The target is a cupin domain-containing protein from a Chloroflexota bacterium.

Target sequence: MACRRTSAGATTKPFARGRSSSRSPRGRSPRTRSRCSSRRRAATSSRRGGSGRRCSSRRRSWRDRSDVRVIKLDPRDRTKSVAEIFSGHVETLTAVGGEHSHDLRLSEVFFKDGARNRWHVHTTDQILLVTEGEGIVETNEERHDLVPGVVALVPANTRHWHGAKPGKNMTHWSILGPATTKVVD

Starting minibinder: QQENLTPRQRELKAAIAKVQQEYDRVYDAYGGTSSPKKKAEYSQRFDELEAKLQALRRELKAQ

In silico complex, binder last:
Amino acid sequence: MACRRTSAGATTKPFARGRSSSRSPRGRSPRTRSRCSSRRRAATSSRRGGSGRRCSSRRRSWRDRSDVRVIKLDPRDRTKSVAEIFSGHVETLTAVGGEHSHDLRLSEVFFKDGARNRWHVHTTDQILLVTEGEGIVETNEERHDLVPGVVALVPANTRHWHGAKPGKNMTHWSILGPATTKVVD
Amino acid sequence: QQENLTPRQRELKAAIAKVQQEYDRVYDAYGGTSSPKKKAEYSQRFDELEAKLQALRRELKAQ
């Protein structure tokens, strides 16, 4: 568990971490660390409403009937990222992580003042849904402006980068599958 | 996609990559300065590099 170094009230020392840190921001929150359980997700039962109760051994747990997850986003959980993929000031807020879903990852990403990510690939498709600001997405073959209301679909294994235009901020939601991400610059 | 590239196509792809690398280098320099004069110079440089990329990509597509 590599965490950054510890710095005693110092001054300009950034927070250290002693482990492989190509990772998202630390957050106090174990939220960063504990959220990363890749264990299999517990099965969800498939029944929907209805009064059927085919399975009734434990009849009671009426919790089986409430498998929907409702997640209230809290902007105070937004954290500055130190992940290797980012250059400049980037903040993220994860709404759906691997502990919530096997198939989907959903995060809000804020790029401040021209921040961007490095050239990289994801092993699943990625959707960028732009909500604020002005940005760019570029592949080897194409370059597109990102403005509010734009949705960009980046197919799996496409080398690309994206971020805010110089001097601008940009916010997007990112939707991915359970991808491996590799910086390739 | 198969890449049986002609010599000209290979040349153009290499040129595009070189311009992308320069864009990235200017981007890092932009992030490292707070000087308004330098930021304006870099912004002009971004415009030049974007135009060059567009021209190179247009030519590659015409091959």

Nothing here has been tested at the bench: every structure and every change in binding is a model's prediction.

We begin with Lys13→Met + Asp24→Ala, both in the binder's first helix. Lys13 forms a salt bridge with the target's Glu141, while Asp24 pairs with Arg116 and hydrogen-bonds to Trp119 (residues numbered above 63 always belong to the target). Carrying these swaps, the binder is predicted to bind less well, so the parent sequence stays. No reliable bound structure emerges. Neither replacement can form a salt bridge, which is the likely problem.

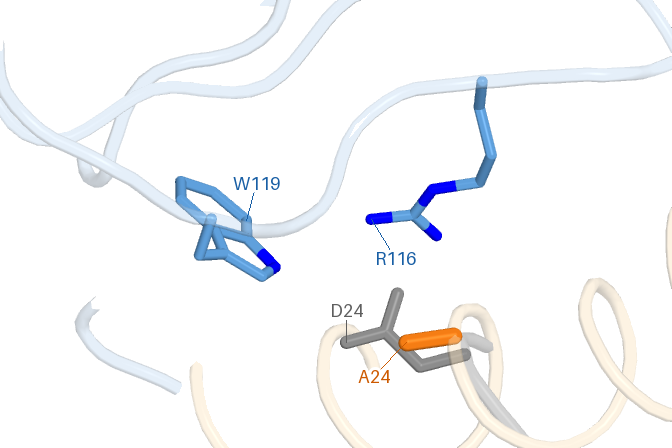
Asp24→Ala beside target Arg116 and Trp119, with the old side chain gray, the new one orange and target residues blue. These views use one predicted model apiece and draw its polar contacts as dashes; a bond that most other predictions lack is treated as absent in the text.

Next comes Tyr23→Ser + Ser43→Ile + Gln44→Arg + Glu50→Ser. Tyr23, in the first helix, lies against Arg143 and Trp161. In the second, Glu50 pairs with Arg143, while Ser43 and Gln44 make no lasting contact. What these swaps produce is far tighter predicted binding, and this becomes the parent sequence. Both serines hydrogen-bond to Arg143, Ile43 rests on Pro166, and the binder's Phe46 now reaches Ile136; Arg44 stays free. The added nonpolar contact may outweigh the lost salt bridge, though no single swap can be credited.

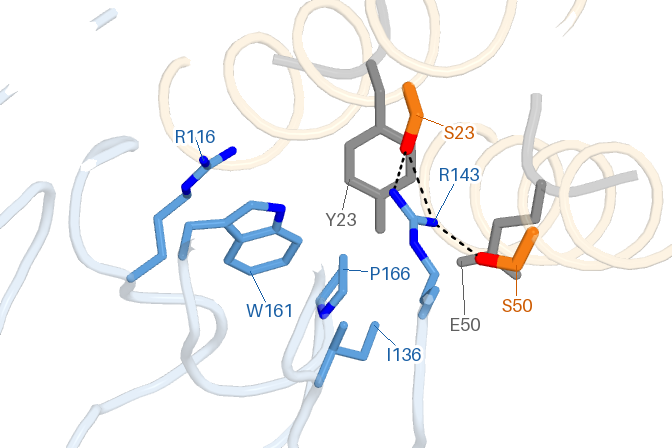
Tyr23→Ser and Glu50→Ser, with target Arg116, Ile136, Arg143, Trp161 and Pro166.

In Gly31→Gln + Arg57→Phe, the first-helix glycine has no partner. The second-helix arginine pairs with Glu138 and bonds to the backbone from Thr139 to Glu141, but sits near the positive Arg143. With these swaps, the binder is expected to bind more tightly, and both carry forward. Gln31 hydrogen-bonds to Ser87 and the Gly114 backbone, and Phe57 lies across Glu141, Glu142 and Arg143. Plausibly the ring covers their carbon chains without the charge repulsion.

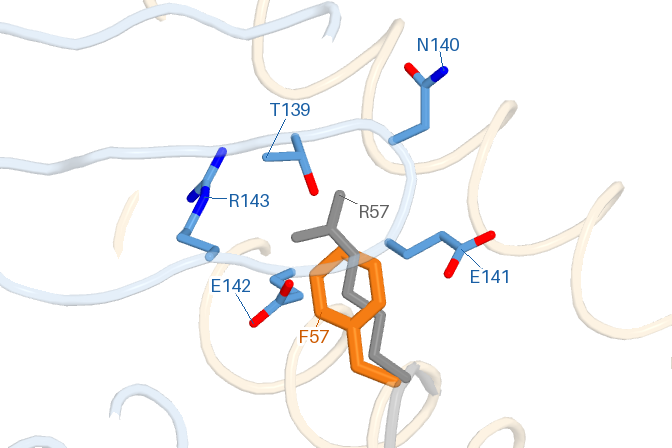
Arg57→Phe beside target Thr139 through Arg143, with the old binder laid onto the new pose.

Tyr30→His + Ser50→Trp replaces a first-helix tyrosine touching Asp113, Pro166 and Gly167, plus a serine bonded to Arg143. As a result, predicted affinity roughly holds, and the parent sequence is kept. The binder shifts: His30 retains only Pro166, while Trp50 spreads over Ile136, Arg143 through Asp145, and Lys165. The larger ring may repay the lost hydrogen bonds.

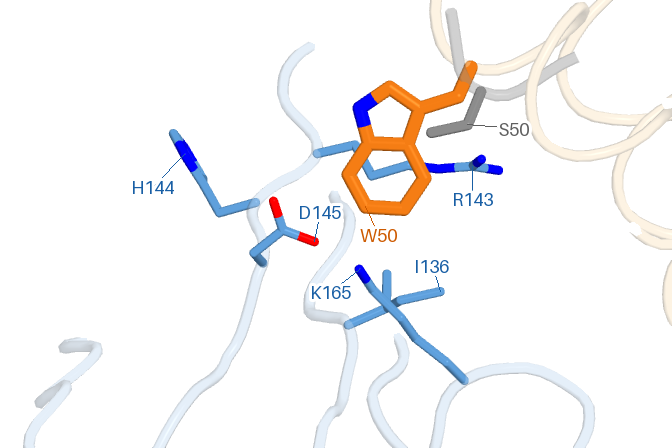
Ser50→Trp, with target Ile136, Arg143, His144, Asp145 and Lys165.

Now take Tyr27→Leu + Leu53→His. Tyr27, in the first helix, nestles against Arg116, Trp161 and Pro166 and bonds to the Gly114 and Ala164 backbones; Leu53, in the second, leans on Arg143. Carrying both swaps, the binder is essentially unchanged in modelled binding, and neither is adopted. Leu27 keeps much of the packing without the hydrogen bonds. His53 adds one to the Glu141 backbone and the binder's Asp28 pairs with Arg116, perhaps compensating.

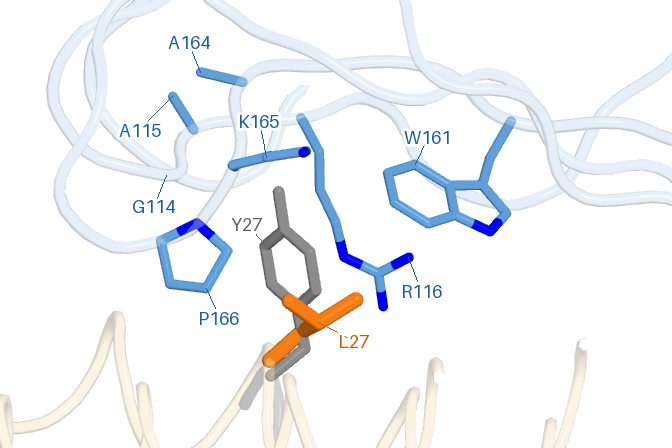
Tyr27→Leu among target Gly114 through Arg116, Trp161, and Ala164 through Pro166.

Lys18→Glu + Gln21→Arg + Ala29→Gly alters first-helix positions that make no steady contact with the target. What this mutant produces is tighter predicted binding, making it the parent sequence. The new residues don't engage the target either, so contacts cannot explain the gain. Glu18 and Arg21, a helical turn apart, might steady the helix, but that is a guess.

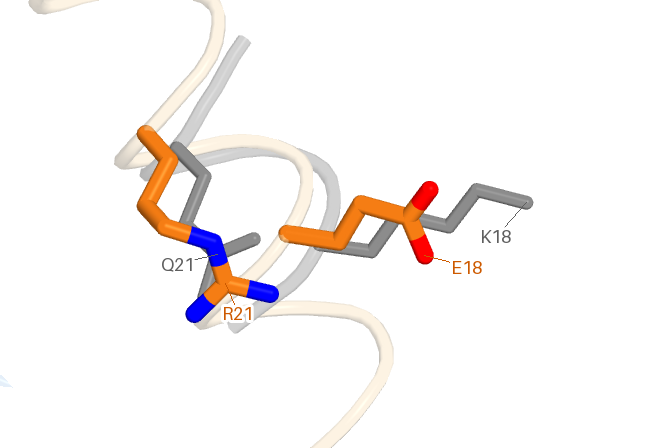
Lys18→Glu and Gln21→Arg, with no target residue close enough to draw.

Gln20→His + Phe57→Asn changes a first-helix glutamine that touches Trp119 and bonds to Glu138 and Thr139, along with the ring covering Glu141 through Arg143. With this pair, the binder is expected to bind far less tightly, and the pair is dropped. His20 keeps those bonds but leaves Trp119, and Asn57 only grazes the glutamates. A small polar side chain probably cannot replace the ring's broad contact.

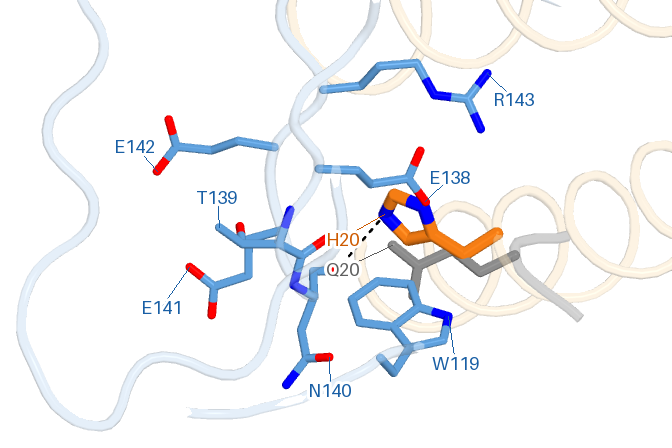
Gln20→His, with target Trp119 and Glu138 through Arg143.

Then comes Ile16→Ser + Gln54→His + Leu60→Tyr. Ile16, in the first helix, brushes Asn140; in the second, Gln54 bonds to the Arg143 backbone and Leu60 rests on Glu141. As a result of these swaps, computed affinity falls sharply, so the parent sequence stands. His54 settles along Glu138 through Arg143, but the binder moves, Ser16 and Tyr60 find no partners, and Lys13 and Gln20 let go of Glu141 and Glu138. The new contacts seem to come at the expense of established ones.

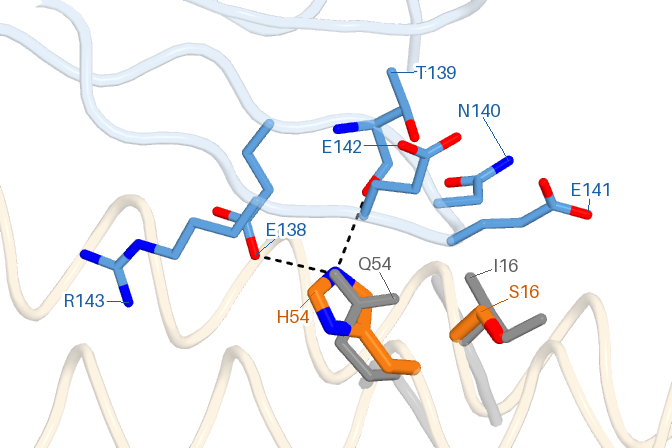
Gln54→His and Ile16→Ser near target Glu138 through Arg143, with the old binder laid onto the new pose.

Phe46→Ile + Leu53→Tyr sits in the second helix, where Phe46 spans Ile136, Arg143 and Pro166, and Leu53 also meets Arg143. Carrying these swaps, the binder is severely impaired in predicted binding, and they are discarded. It docks differently, with Ile46 on Arg159 and Val184, and Tyr53 on Ala156 and Asn157. Shrinking one side chain while enlarging the other may spoil the fit around Arg143.

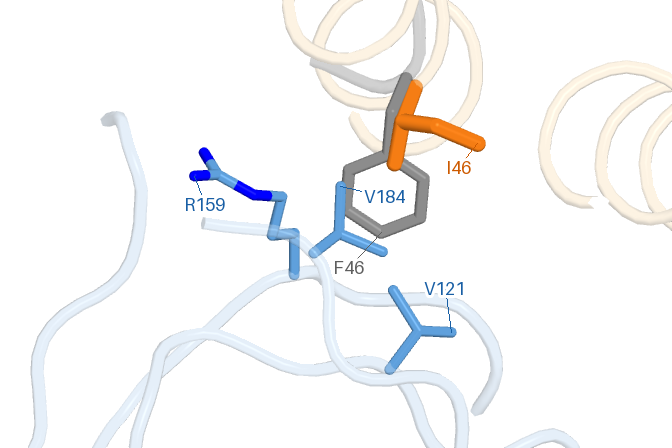
Phe46→Ile with target Val121, Arg159 and Val184, the old binder laid onto the new pose.

Ser23→Trp + Asp24→Glu + Tyr27→Val + Ser50→Ala involves both serines bonded to Arg143, the aspartate holding Arg116 and Trp119, and the tyrosine against Arg116, Trp161 and Pro166. What it produces is practically unaltered predicted binding, and the parent sequence remains. Val27 and Ala50 hardly reach the target, but Trp23 covers Ile136, Arg143, Trp161 and Pro166, apparently taking over part of the tyrosine's job. Glu24 preserves both of the aspartate's interactions.

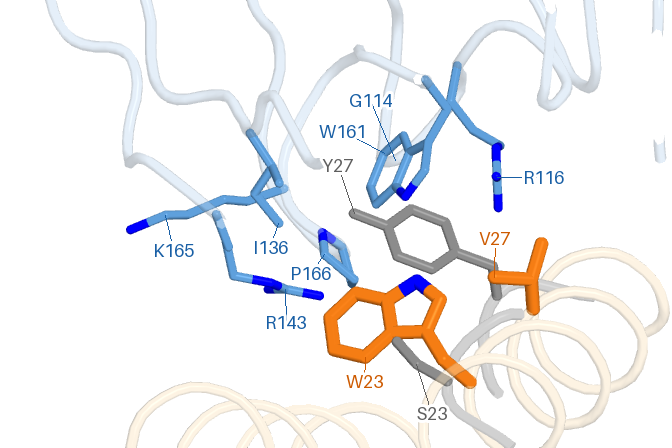
Tyr27→Val and Ser23→Trp, with target residues including Arg116, Ile136, Arg143, Trp161 and Pro166.

In Lys13→Ile + Asp24→Asn + Gln31→Val + Leu53→Phe, the outgoing residues contact Glu141, Arg116 and Trp119, the Gly114 backbone, and Arg143, respectively. With these swaps, the binder is expected to bind much less tightly, and none is kept. The model finds no convincing placement. Asparagine has aspartate's shape without its charge, so the Arg116 salt bridge is a suspect, though the other swaps could contribute.

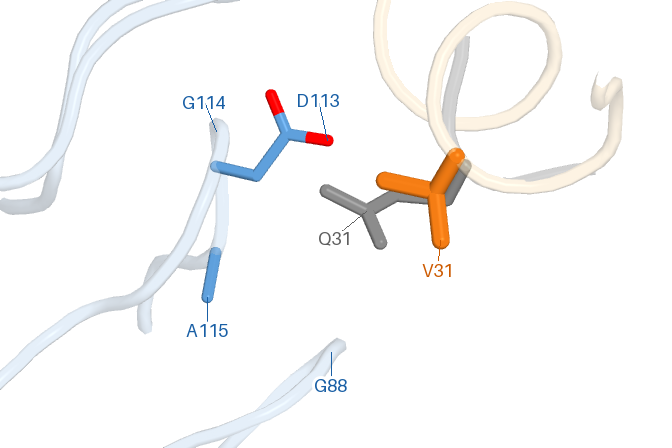
Gln31→Val near target Gly88 and Asp113 through Ala115, with the mutant laid onto the earlier design's pose.

Ile16→Leu + Leu53→Ile + Leu60→Gln changes residues that skim Asn140, lean on Arg143 and rest on Glu141. As a result, modelled affinity stays about level, and the parent sequence is retained. Ile53 still meets Arg143, Gln60 just reaches Glu141, and Leu16 is free. The binder's Lys13 loses its salt bridge, suggesting that this link is dispensable.

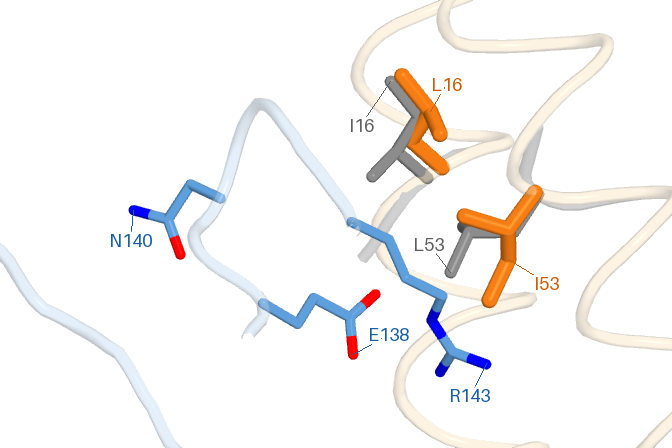
Leu53→Ile and Ile16→Leu, with target Glu138, Asn140 and Arg143.

Consider Ile16→Val + Ser23→Asp + Phe46→Leu + Leu53→Tyr. Ile16 brushes Asn140, the others all touch Arg143, and Phe46 also meets Ile136 and Pro166. Carrying this set, the binder is predicted to bind far more weakly, so the set is dropped. Val16 changes little and Tyr53 bonds to Glu138, but Leu46 keeps only Pro166, and Asp23 pairs with Arg116 in place of Asp24. Thinner packing and competition between neighboring acids could both be responsible.

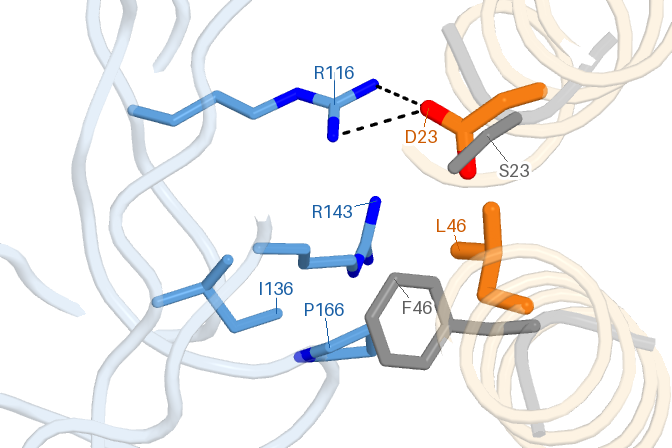
Phe46→Leu and Ser23→Asp, with target Arg116, Ile136, Arg143 and Pro166.

Ile16→Tyr + Asp24→Phe + Lys39→Tyr + Ser50→Glu replaces the light touch on Asn140, the links to Arg116 and Trp119, a second-helix salt bridge with Asp113, and a hydrogen bond to Arg143. What it produces is much weaker predicted binding, leaving the parent sequence in place. No dependable complex emerges. Putting bulky rings where salt bridges were is a likely cause.

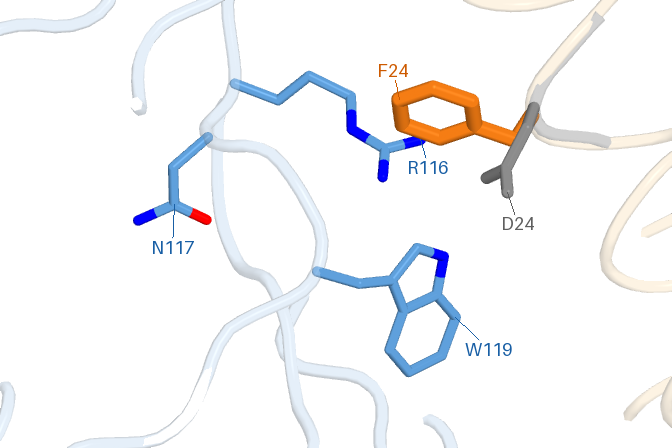
Asp24→Phe near target Arg116, Asn117 and Trp119, with the mutant laid onto the earlier design's pose.

Ser23→Leu + Gln31→Gly + Ile43→Ser + Phe57→Arg alters residues touching Arg143, Gly114, Pro166 and Glu141 through Arg143, respectively. With these swaps, the binder is expected to bind far less tightly, and they are set aside. It shifts, Gly31 has no partner, and Leu23 and Ser43 scarcely make contact. Arg57 regains Glu138 but again sits near Arg143, so repulsion probably compounds the lost packing.

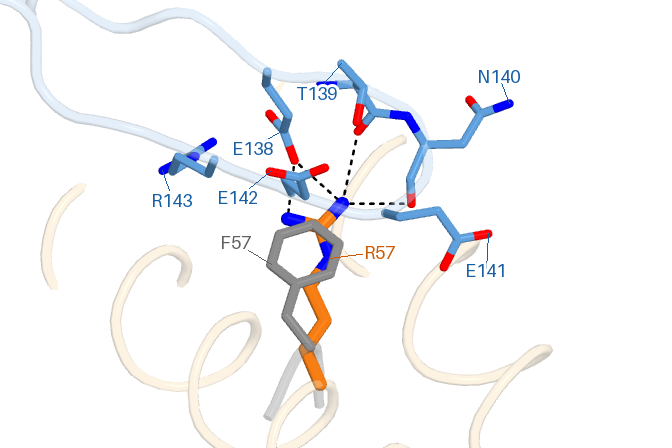
Phe57→Arg beside target Glu138 through Arg143.

The best design, predicted to bind far more tightly than the start, carries Lys18→Glu + Gln21→Arg + Tyr23→Ser + Ala29→Gly + Gly31→Gln + Ser43→Ile + Gln44→Arg + Glu50→Ser + Arg57→Phe.

Final sequence: QQENLTPRQRELKAAIAEVQRESDRVYDGYQGTSSPKKKAEYIRRFDELSAKLQALFRELKAQ

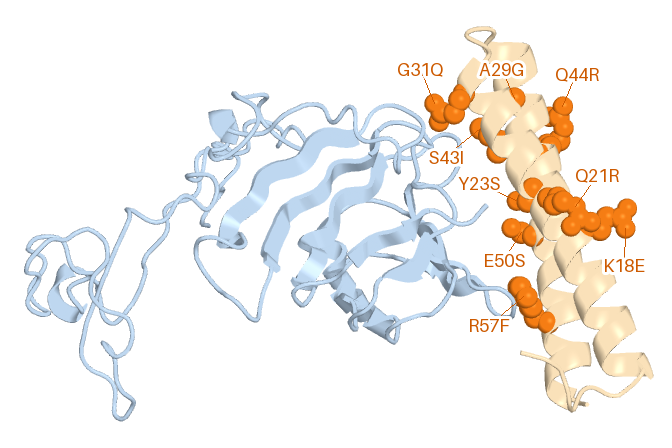
The final complex, with the target pale blue, the binder pale orange and side chains that differ from the start as orange spheres.

So what does this target want? Bearing in mind that every swap had company, the predictions favor an acid at binder position 24, facing Arg116 and Trp119: every mutant without one lacked a reliable pose. They also favor nonpolar cover around Arg143 and Pro166, from Ile43, Phe46, a medium-sized residue at 53 and Phe57. Gln20, Gln31 and Lys39 supply polar contacts, and Tyr27 and Tyr30 combine packing with hydrogen bonds, though either tyrosine can be traded when contacts appear elsewhere. Serines at 23 and 50 suit Arg143, with tryptophan tolerated at either.

The predictions argue against arginine or asparagine at 57, a second acid at 23, and a smaller residue at 46 paired with tyrosine at 53. Around Arg143, they appear to reward a close fit more than extra salt bridges.